A phenylalanine sits in a short loop between a helix and a strand of our target, an HTH domain-containing protein from Halorubrum. Around its ring lie hydrophobic side chains, acidic groups and exposed backbone, each offering an antibody a different kind of grip.

The target sequence is: MSDTRQNFLTVLTSIAVWTEEQRRGFTVSELAEHTYGVSERTVRRCVRDLQQDGFVKKREDGLYYPLMTIQPSIFHP

The starting antibody Fv is: VH: QVQLQQSGAELVKPGASVKLSCTPSGFTLNVFFLQWVKQRPEQGLEWIGRIAPRFGDIKYDPKFQGKATITADTSSNTAYLQLSSLTSEDTAVYYCASPNLLNYNLIALAYWGQGTTVTVSS VL: DIEMTQSPSSLGVSVGEKVTMSCKSSQNLRGSTYGKNFLAWYQQKPGQSPKLLIYWTDYRESGVPDRFTGTGSGTDFTLTISSVKAEDLAVYYCQQSSNGLLTFGAGTKLELK

Folding the sequences together gives this model.
């Protein structure tokens, strides 16, 4: 698996964890601080691309929100 | 096992409206994009639109704006596709579908309903 | 607006034959941040719902036999069946996503000779 794809999957996991734990949107800086092993530049790029593809939306409060949930627990009730 | 259960076949007259339903089992609507796809007899797949029920965010293919209305009712765990002003061009099988977010498959439709046949008879 | 062009529209094959079918987009598909382009392949047998085969250009969905292989990048994508079985008779669709909009190709119909 390329480092690019691994970084992207790590960022997606961080978004999922943030959504569960914080129950609010995130800034790129906040997400990056909680994304182990991935630079803030890479996190910013991933969030930008997710926003462009319609998976994440920046709201009027300045925070990013996922438009879908990425939660392994959905399939392990 | 995730499954998408769709409502039964519809036989309708031109000019009427119809409302189709899609009910997931094994998960709640708040967690997925729910997509609608049209397939005319012996023809290809056409994406209609999707809803992200968590925030009520909806996108449509421009060809279906004004024809299709996508909604969801999280209390009944059901998504709906309403088709208005029906013509013979609306005769098709309509599928609901969703991605499998657990394997980070954001763009591909891993789960498909059985399809609902709508027949517009003149 | 991205167009997806599949070729050939239909293809006659014998059991055991290697089959290759093409999917081309009118624009480069996004995927550099994701490591691969967001392109999927589906199989639809008569009277059935579509079934996901391949996502992210070359990842096989769980339960899909390894005779199915996706390749490609940018604008040119290929689905290969290394040794066709009778159960592979179906229509195959490619699908992309861009700016939250999904587009399917018109399909390639696989038939036995």

Numbering runs sequentially along each chain. Antibody residues carry VH or VL, and residues without a prefix belong to the target. Every structure and outcome here is a computed prediction, with no experiment behind it. Each variant is built on the working design, the best so far, and compared with it.

What happens with VH Val31Ser + VH Leu102Ser, which put serines where hydrophobic side chains rest against Thr69 and Pro72, respectively? The modelled interface improves greatly, and this becomes the working design. Neither serine makes much contact, but VH Pro53 now meets Leu67 and Met68, and VH Arg54 forms a backbone hydrogen bond with Leu67. Smaller residues may let the neighbouring loop settle, though neither mutation can be credited alone.

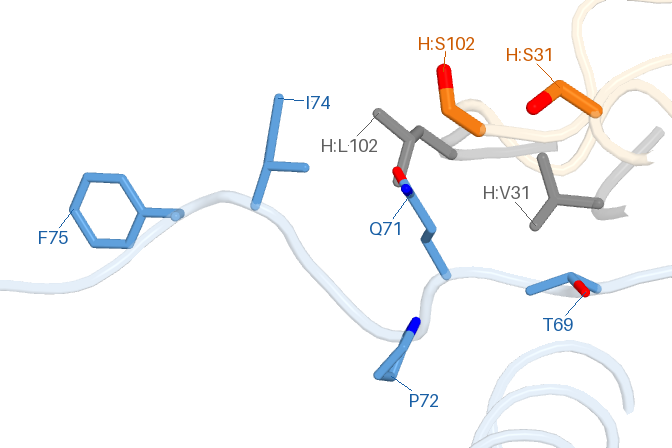
VH Val31Ser + VH Leu102Ser near Thr69, Gln71 and Pro72, with old side chains gray, new ones orange and target residues blue. Dashes in these pictures mark polar contacts in a single prediction; a bond that most other predictions lack is treated as absent in the text.

How does VL Arg30Lys + VL Ser32Arg fare? The original arginine hydrogen-bonds to Gln52 and forms a salt bridge with Asp53, while the serine grazes Thr4. The modelled interface deteriorates, so the pair is dropped. Neither new residue finds a lasting partner, and VL Tyr34 loses its bond to the Asp49 backbone, suggesting that the loop has shifted.

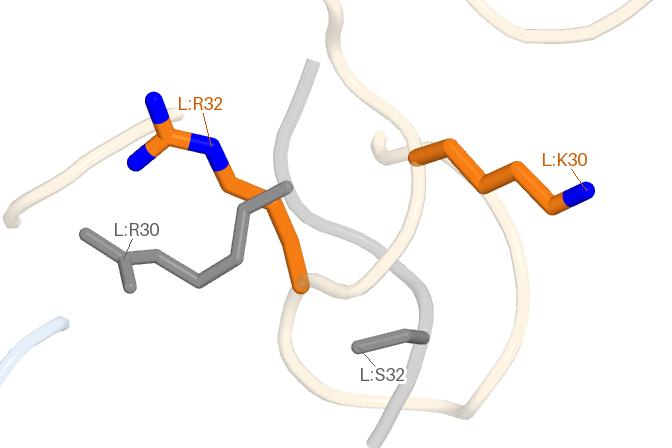
VL Arg30Lys + VL Ser32Arg, with the old binder laid onto the new pose and no target residue close enough to draw.

What about VL Ser97Ile, at a position with no stable hold on the target? The modelled interface improves, and the mutation is kept. The isoleucine reaches Phe55, the loop phenylalanine, and covering that ring with a branched hydrocarbon probably explains the gain. Other contacts rearrange, with VH Phe33 meeting Leu67 as VH Pro53 lets go.

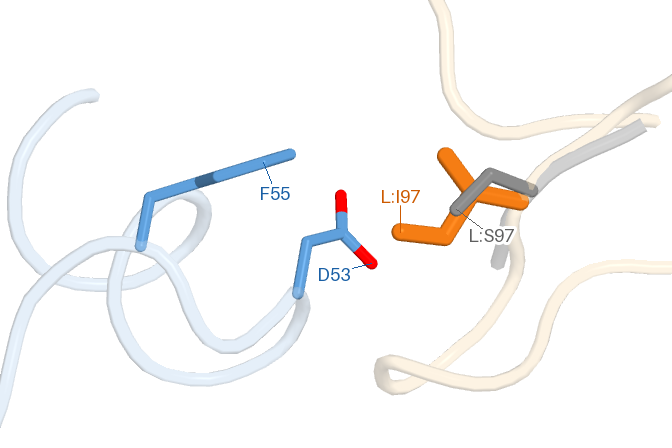
VL Ser97Ile beside Asp53 and Phe55.

What comes of VH Arg54Leu + VH Ser102Arg? The outgoing arginine lies along Leu67 and Met68 and hydrogen-bonds to Thr69 and the backbone of Pro66 and Met68; the serine only brushes Ser73. The modelled interface deteriorates sharply, and the variant is discarded. VH Arg102 bonds to Gln71, but the leucine is left with glancing contacts. Losing a polar, positive side chain beside backbone carbonyls may be costly, although the added arginine could also be responsible.

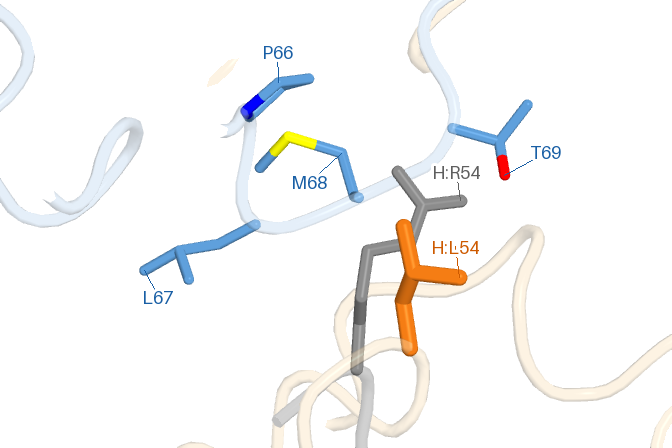
VH Arg54Leu beside Pro66, Leu67, Met68 and Thr69.

And VH Arg54Lys + VL Tyr59Leu, which replace that same arginine and a tyrosine lying against Arg5 and Phe75? The modelled interface is essentially unchanged, and the working design stays. Both new residues touch the target only lightly. The arginine's hydrogen bonds therefore look dispensable, and the previous setback may owe more to lost charge or to VH Ser102Arg.

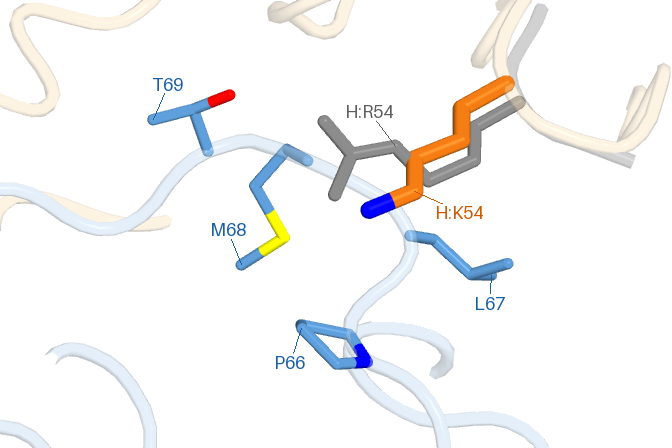
VH Arg54Lys alongside the stretch from Pro66 to Thr69.

What does VL Arg30Lys do alone? At this point the arginine pairs with Asp49 and Asp53 and bonds to Gln52. The modelled interface holds level, and the mutation is not adopted. Lysine keeps none of these contacts, but VL Ile97 and the VL Gly100 backbone engage Asp53, perhaps compensating. This casts suspicion on VL Ser32Arg in the earlier pair, though the background has since changed.

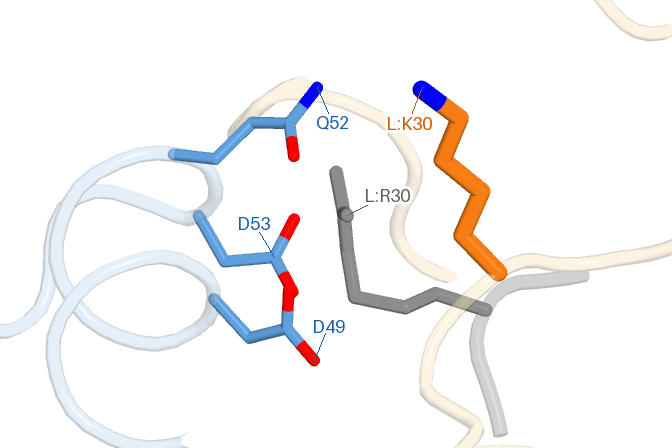
VL Arg30Lys with Asp49, Gln52 and Asp53.

How does the site respond to VL Tyr34Lys + VL Tyr59Thr? The first tyrosine leans on Phe8 and hydrogen-bonds to Asp53 and the Asp49 backbone; the second contacts Arg5 and Phe75. A large deterioration of the modelled interface rules this variant out. The lysine merely skims Thr4, and the threonine Arg5. Since VL position 59 has already tolerated leucine, the likelier cause is losing VL Tyr34, whose ring and hydroxyl suit a mixed aromatic and acidic patch.

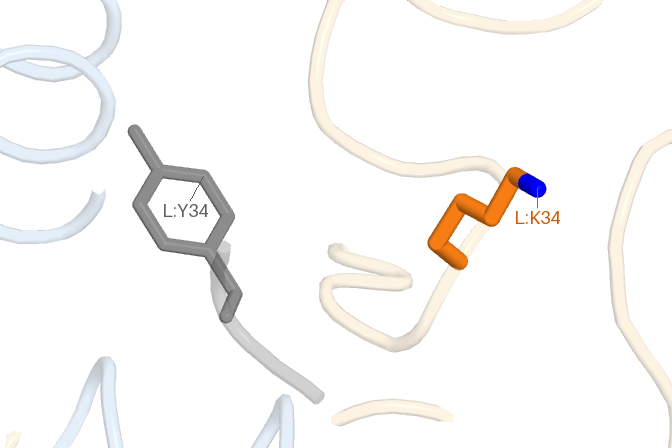
VL Tyr34Lys, with the old binder overlaid on the new pose and no target residue within drawing range.

What follows from trimming side chains with VH Ile107Ala + VL Thr33Ser? The isoleucine touches Phe55, while the threonine sits against Cys46 and bonds to Asp49. Here the modelled interface improves, and both mutations join the working design. The alanine largely withdraws from Phe55, but the serine reaches Arg45 as well as Cys46 and holds Asp49 through both backbone and side chain. VL Tyr34, VL Ile97 and VL Gly100 gain contacts with Asp53, while VL Arg30 releases Asp49 and Gln52. Less bulk at either position may let VL seat more closely.

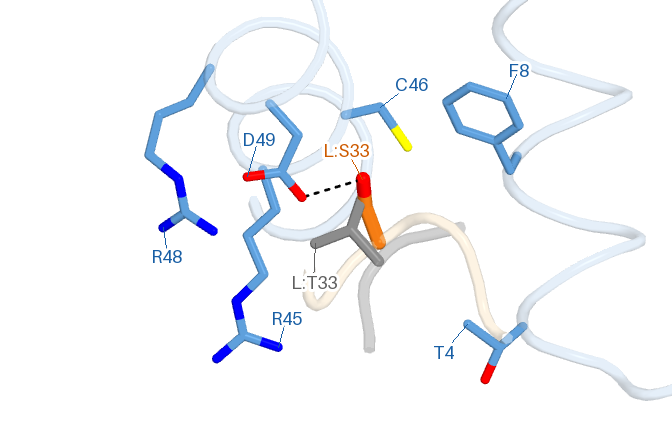
VL Thr33Ser near Arg45, Cys46 and Asp49.

Where does VH Asn103Ser + VL Ser33Arg lead, replacing an asparagine that grazes Ile74 and the serine just placed against Asp49? The modelled interface deteriorates, and neither mutation is retained. VH Ser103 has no regular partner, and the arginine rests on Asp49 without the serine's hydrogen bonds. Close fit seems to matter more here than opposite charge.

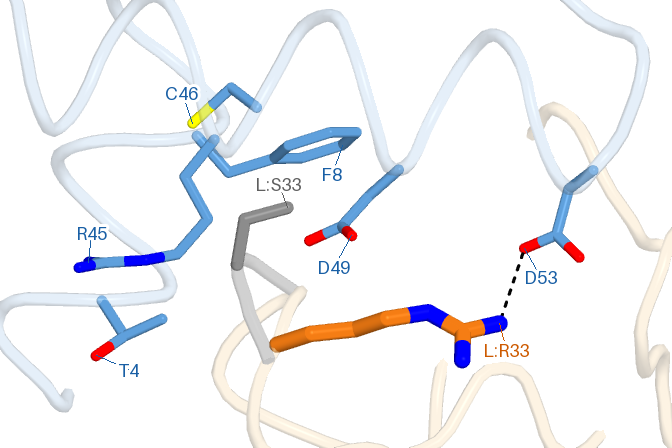
VL Ser33Arg with Arg45, Cys46, Asp49 and Asp53.

Does VH Ser31Gln make a difference, now that this serine bonds to Thr69 through its backbone and hydroxyl? The modelled interface stays about the same, so serine remains. Glutamine preserves only the backbone bond, suggesting that the hydroxyl adds little.

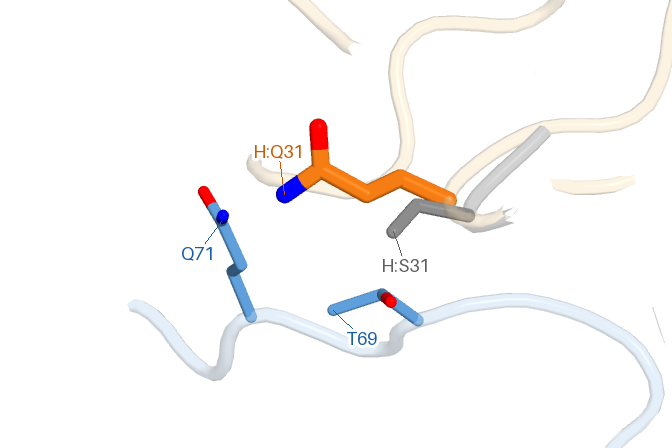
VH Ser31Gln beside Thr69 and Gln71.

What is the effect of VL Tyr59Phe, which removes the hydroxyl from a ring now touching Arg5 and Pro77? Little changes in the modelled interface, and tyrosine stays. Phenylalanine keeps Arg5 and loses Pro77, consistent with a tolerant position.

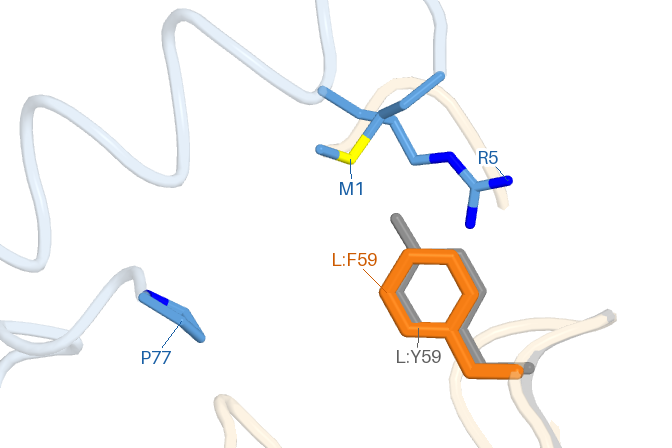
VL Tyr59Phe with Met1, Arg5 and Pro77.

How about VH Phe55Ile, where the antibody's ring lies against Arg59, Tyr65 and Leu67? This time the modelled interface deteriorates, and the mutation is set aside. Isoleucine still meets Tyr65 and Leu67 but misses Arg59, and VL Ile97 slips from Asp53. A broad, flat ring probably spans this patch better than a shorter, branched side chain.

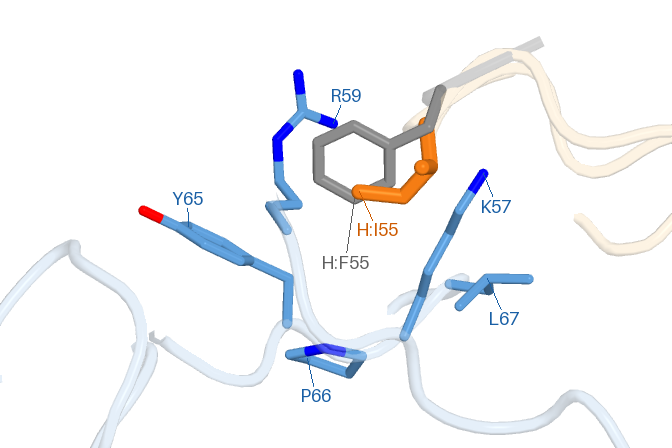
VH Phe55Ile against Arg59, Tyr65 and Leu67.

What do VH Ala107Tyr + VL Trp56Glu bring? The alanine hardly reaches Phe55, whereas the tryptophan covers Arg5, Phe8 and Leu9 and has a backbone hydrogen bond with Arg5. The modelled interface deteriorates, leaving the working design as it is. Tyrosine engages Asp53 and Phe55, and glutamate forms a salt bridge with Arg5, but VH Ser31 loses Thr69. The new contacts may not repay the lost hydrophobic cover, or the tyrosine may crowd the interface.

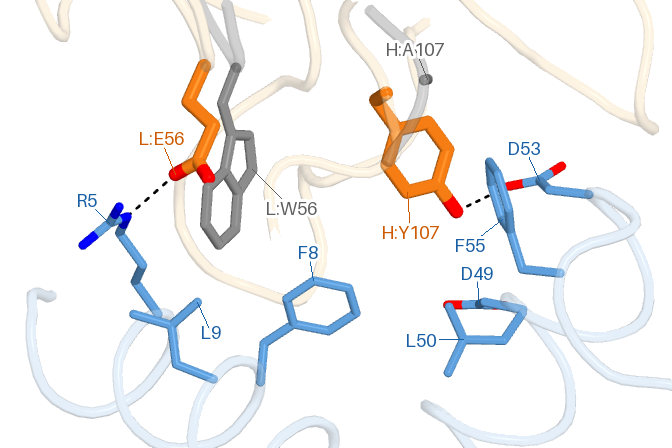
VH Ala107Tyr + VL Trp56Glu with Arg5, Phe8, Leu9, Asp53 and Phe55.

What of VH Phe32Leu + VL Asn99Lys? The phenylalanine brushes Leu67, and the asparagine bonds to Gln52 and, through its backbone, Asp53. The modelled interface is much as before, and the pair is not taken up. Leucine remains peripheral and lysine keeps the backbone bond, so neither original side chain appears essential.

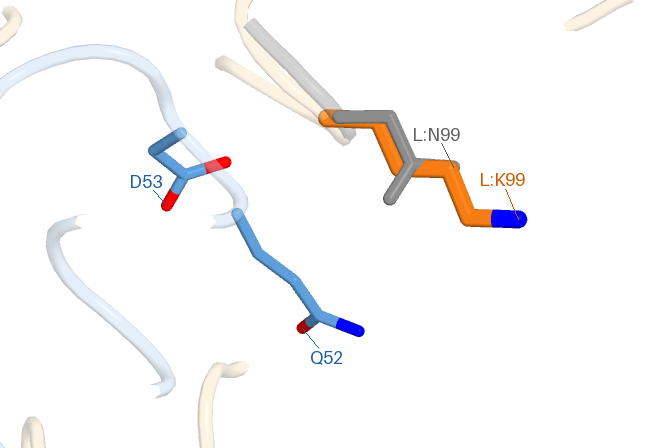
VL Asn99Lys beside Gln52 and Asp53.

How do the rings of VL Ser32Tyr + VL Ser33His fit? The first serine lightly touches Thr4, Arg48 and Asp49, while the second nestles against Arg45 and Cys46 and bonds to Asp49. The variant is rejected because the modelled interface deteriorates. Tyrosine only grazes Thr4; histidine retains most contacts but loses the backbone bond to Asp49. Added bulk at either position may hold the loop away from the helix.

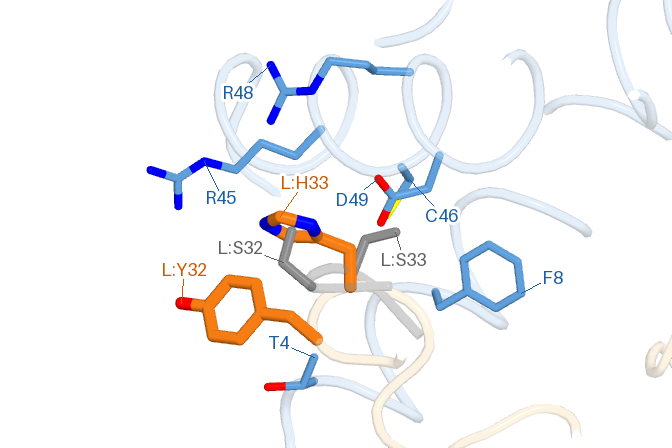
VL Ser32Tyr + VL Ser33His near Thr4, Arg45, Cys46 and Asp49.

What happens when VL Trp56Gly removes the side chain covering Arg5, Phe8 and Leu9? The modelled interface deteriorates, and tryptophan stays. Glycine makes no lasting contact, and VL Tyr34 and VL Ile97 no longer press against Asp53. This single mutation supports the idea that the large ring matters, as the glutamate variant suggests.

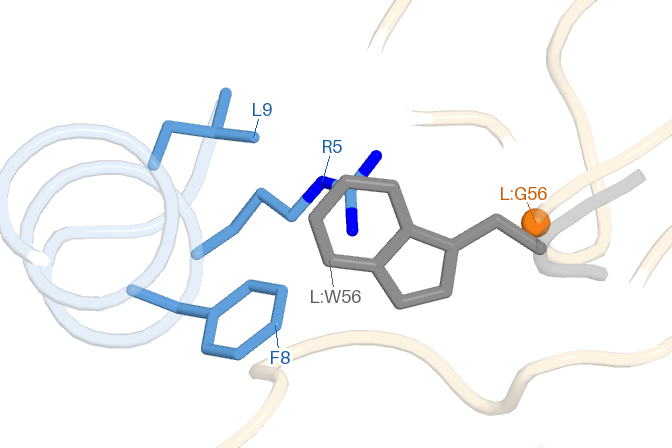
VL Trp56Gly facing Arg5, Phe8 and Leu9.

Does a negative charge matter in VH Ser102Glu, where serine skims Gln71, Ile74 and Phe75? The modelled interface shows no clear change, and serine is retained. Glutamate rests against Gln71 without forming a salt bridge, so its charge probably has little to contribute.

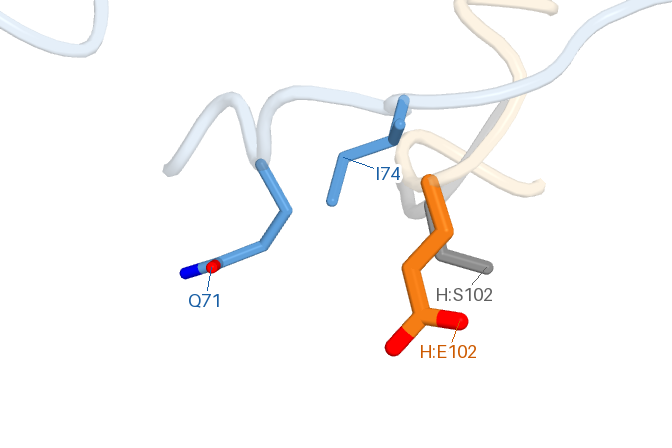
VH Ser102Glu beside Gln71 and Ile74.

The best design overall carries VH Val31Ser + VH Leu102Ser + VH Ile107Ala + VL Thr33Ser + VL Ser97Ile. Its modelled interface is greatly improved over the start and is predicted with confidence.

Its sequence is: VH: QVQLQQSGAELVKPGASVKLSCTPSGFTLNSFFLQWVKQRPEQGLEWIGRIAPRFGDIKYDPKFQGKATITADTSSNTAYLQLSSLTSEDTAVYYCASPNLSNYNLAALAYWGQGTTVTVSS VL: DIEMTQSPSSLGVSVGEKVTMSCKSSQNLRGSSYGKNFLAWYQQKPGQSPKLLIYWTDYRESGVPDRFTGTGSGTDFTLTISSVKAEDLAVYYCQQISNGLLTFGAGTKLELK

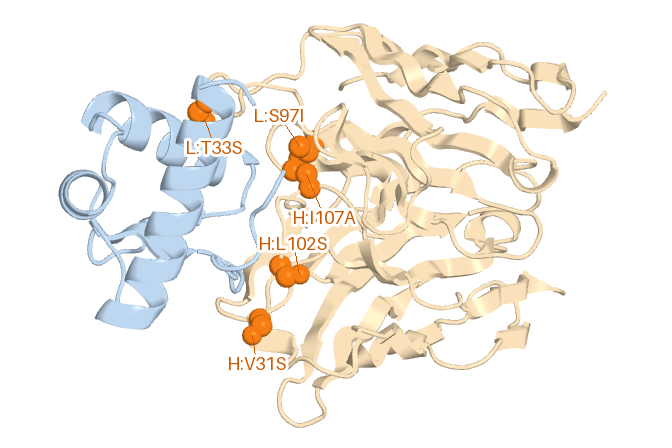
The final complex, with the target pale blue, the binder pale orange and side chains that differ from the start as orange spheres.

The predictions favor a binder that covers this target's hydrophobic patches with rings and branched side chains. VL Trp56 lies over Arg5, Phe8 and Leu9, VH Phe55 spans Arg59, Tyr65 and Leu67, and VL Tyr34 links Phe8 to Asp49 and Asp53. The target's Phe55 welcomes a hydrophobic partner at VL position 97, alongside VH Phe33 and VH Leu106. Those last two, like VH Tyr104 against the target's tail, make contacts that no mutation here probes.

Around these anchors, the predictions favor small residues: serine at VL position 33 to hydrogen-bond with Asp49, serines at VH positions 31 and 102, and alanine at VH position 107. These arrive in pairs, so their separate worth is uncertain, and both VH serines tolerate a larger polar replacement. A positive residue at VH position 54 looks prudent. The changes to avoid are stripping the aromatic anchors, crowding VL positions 32 and 33, and trading a close fit for a charge simply because an opposite charge lies nearby.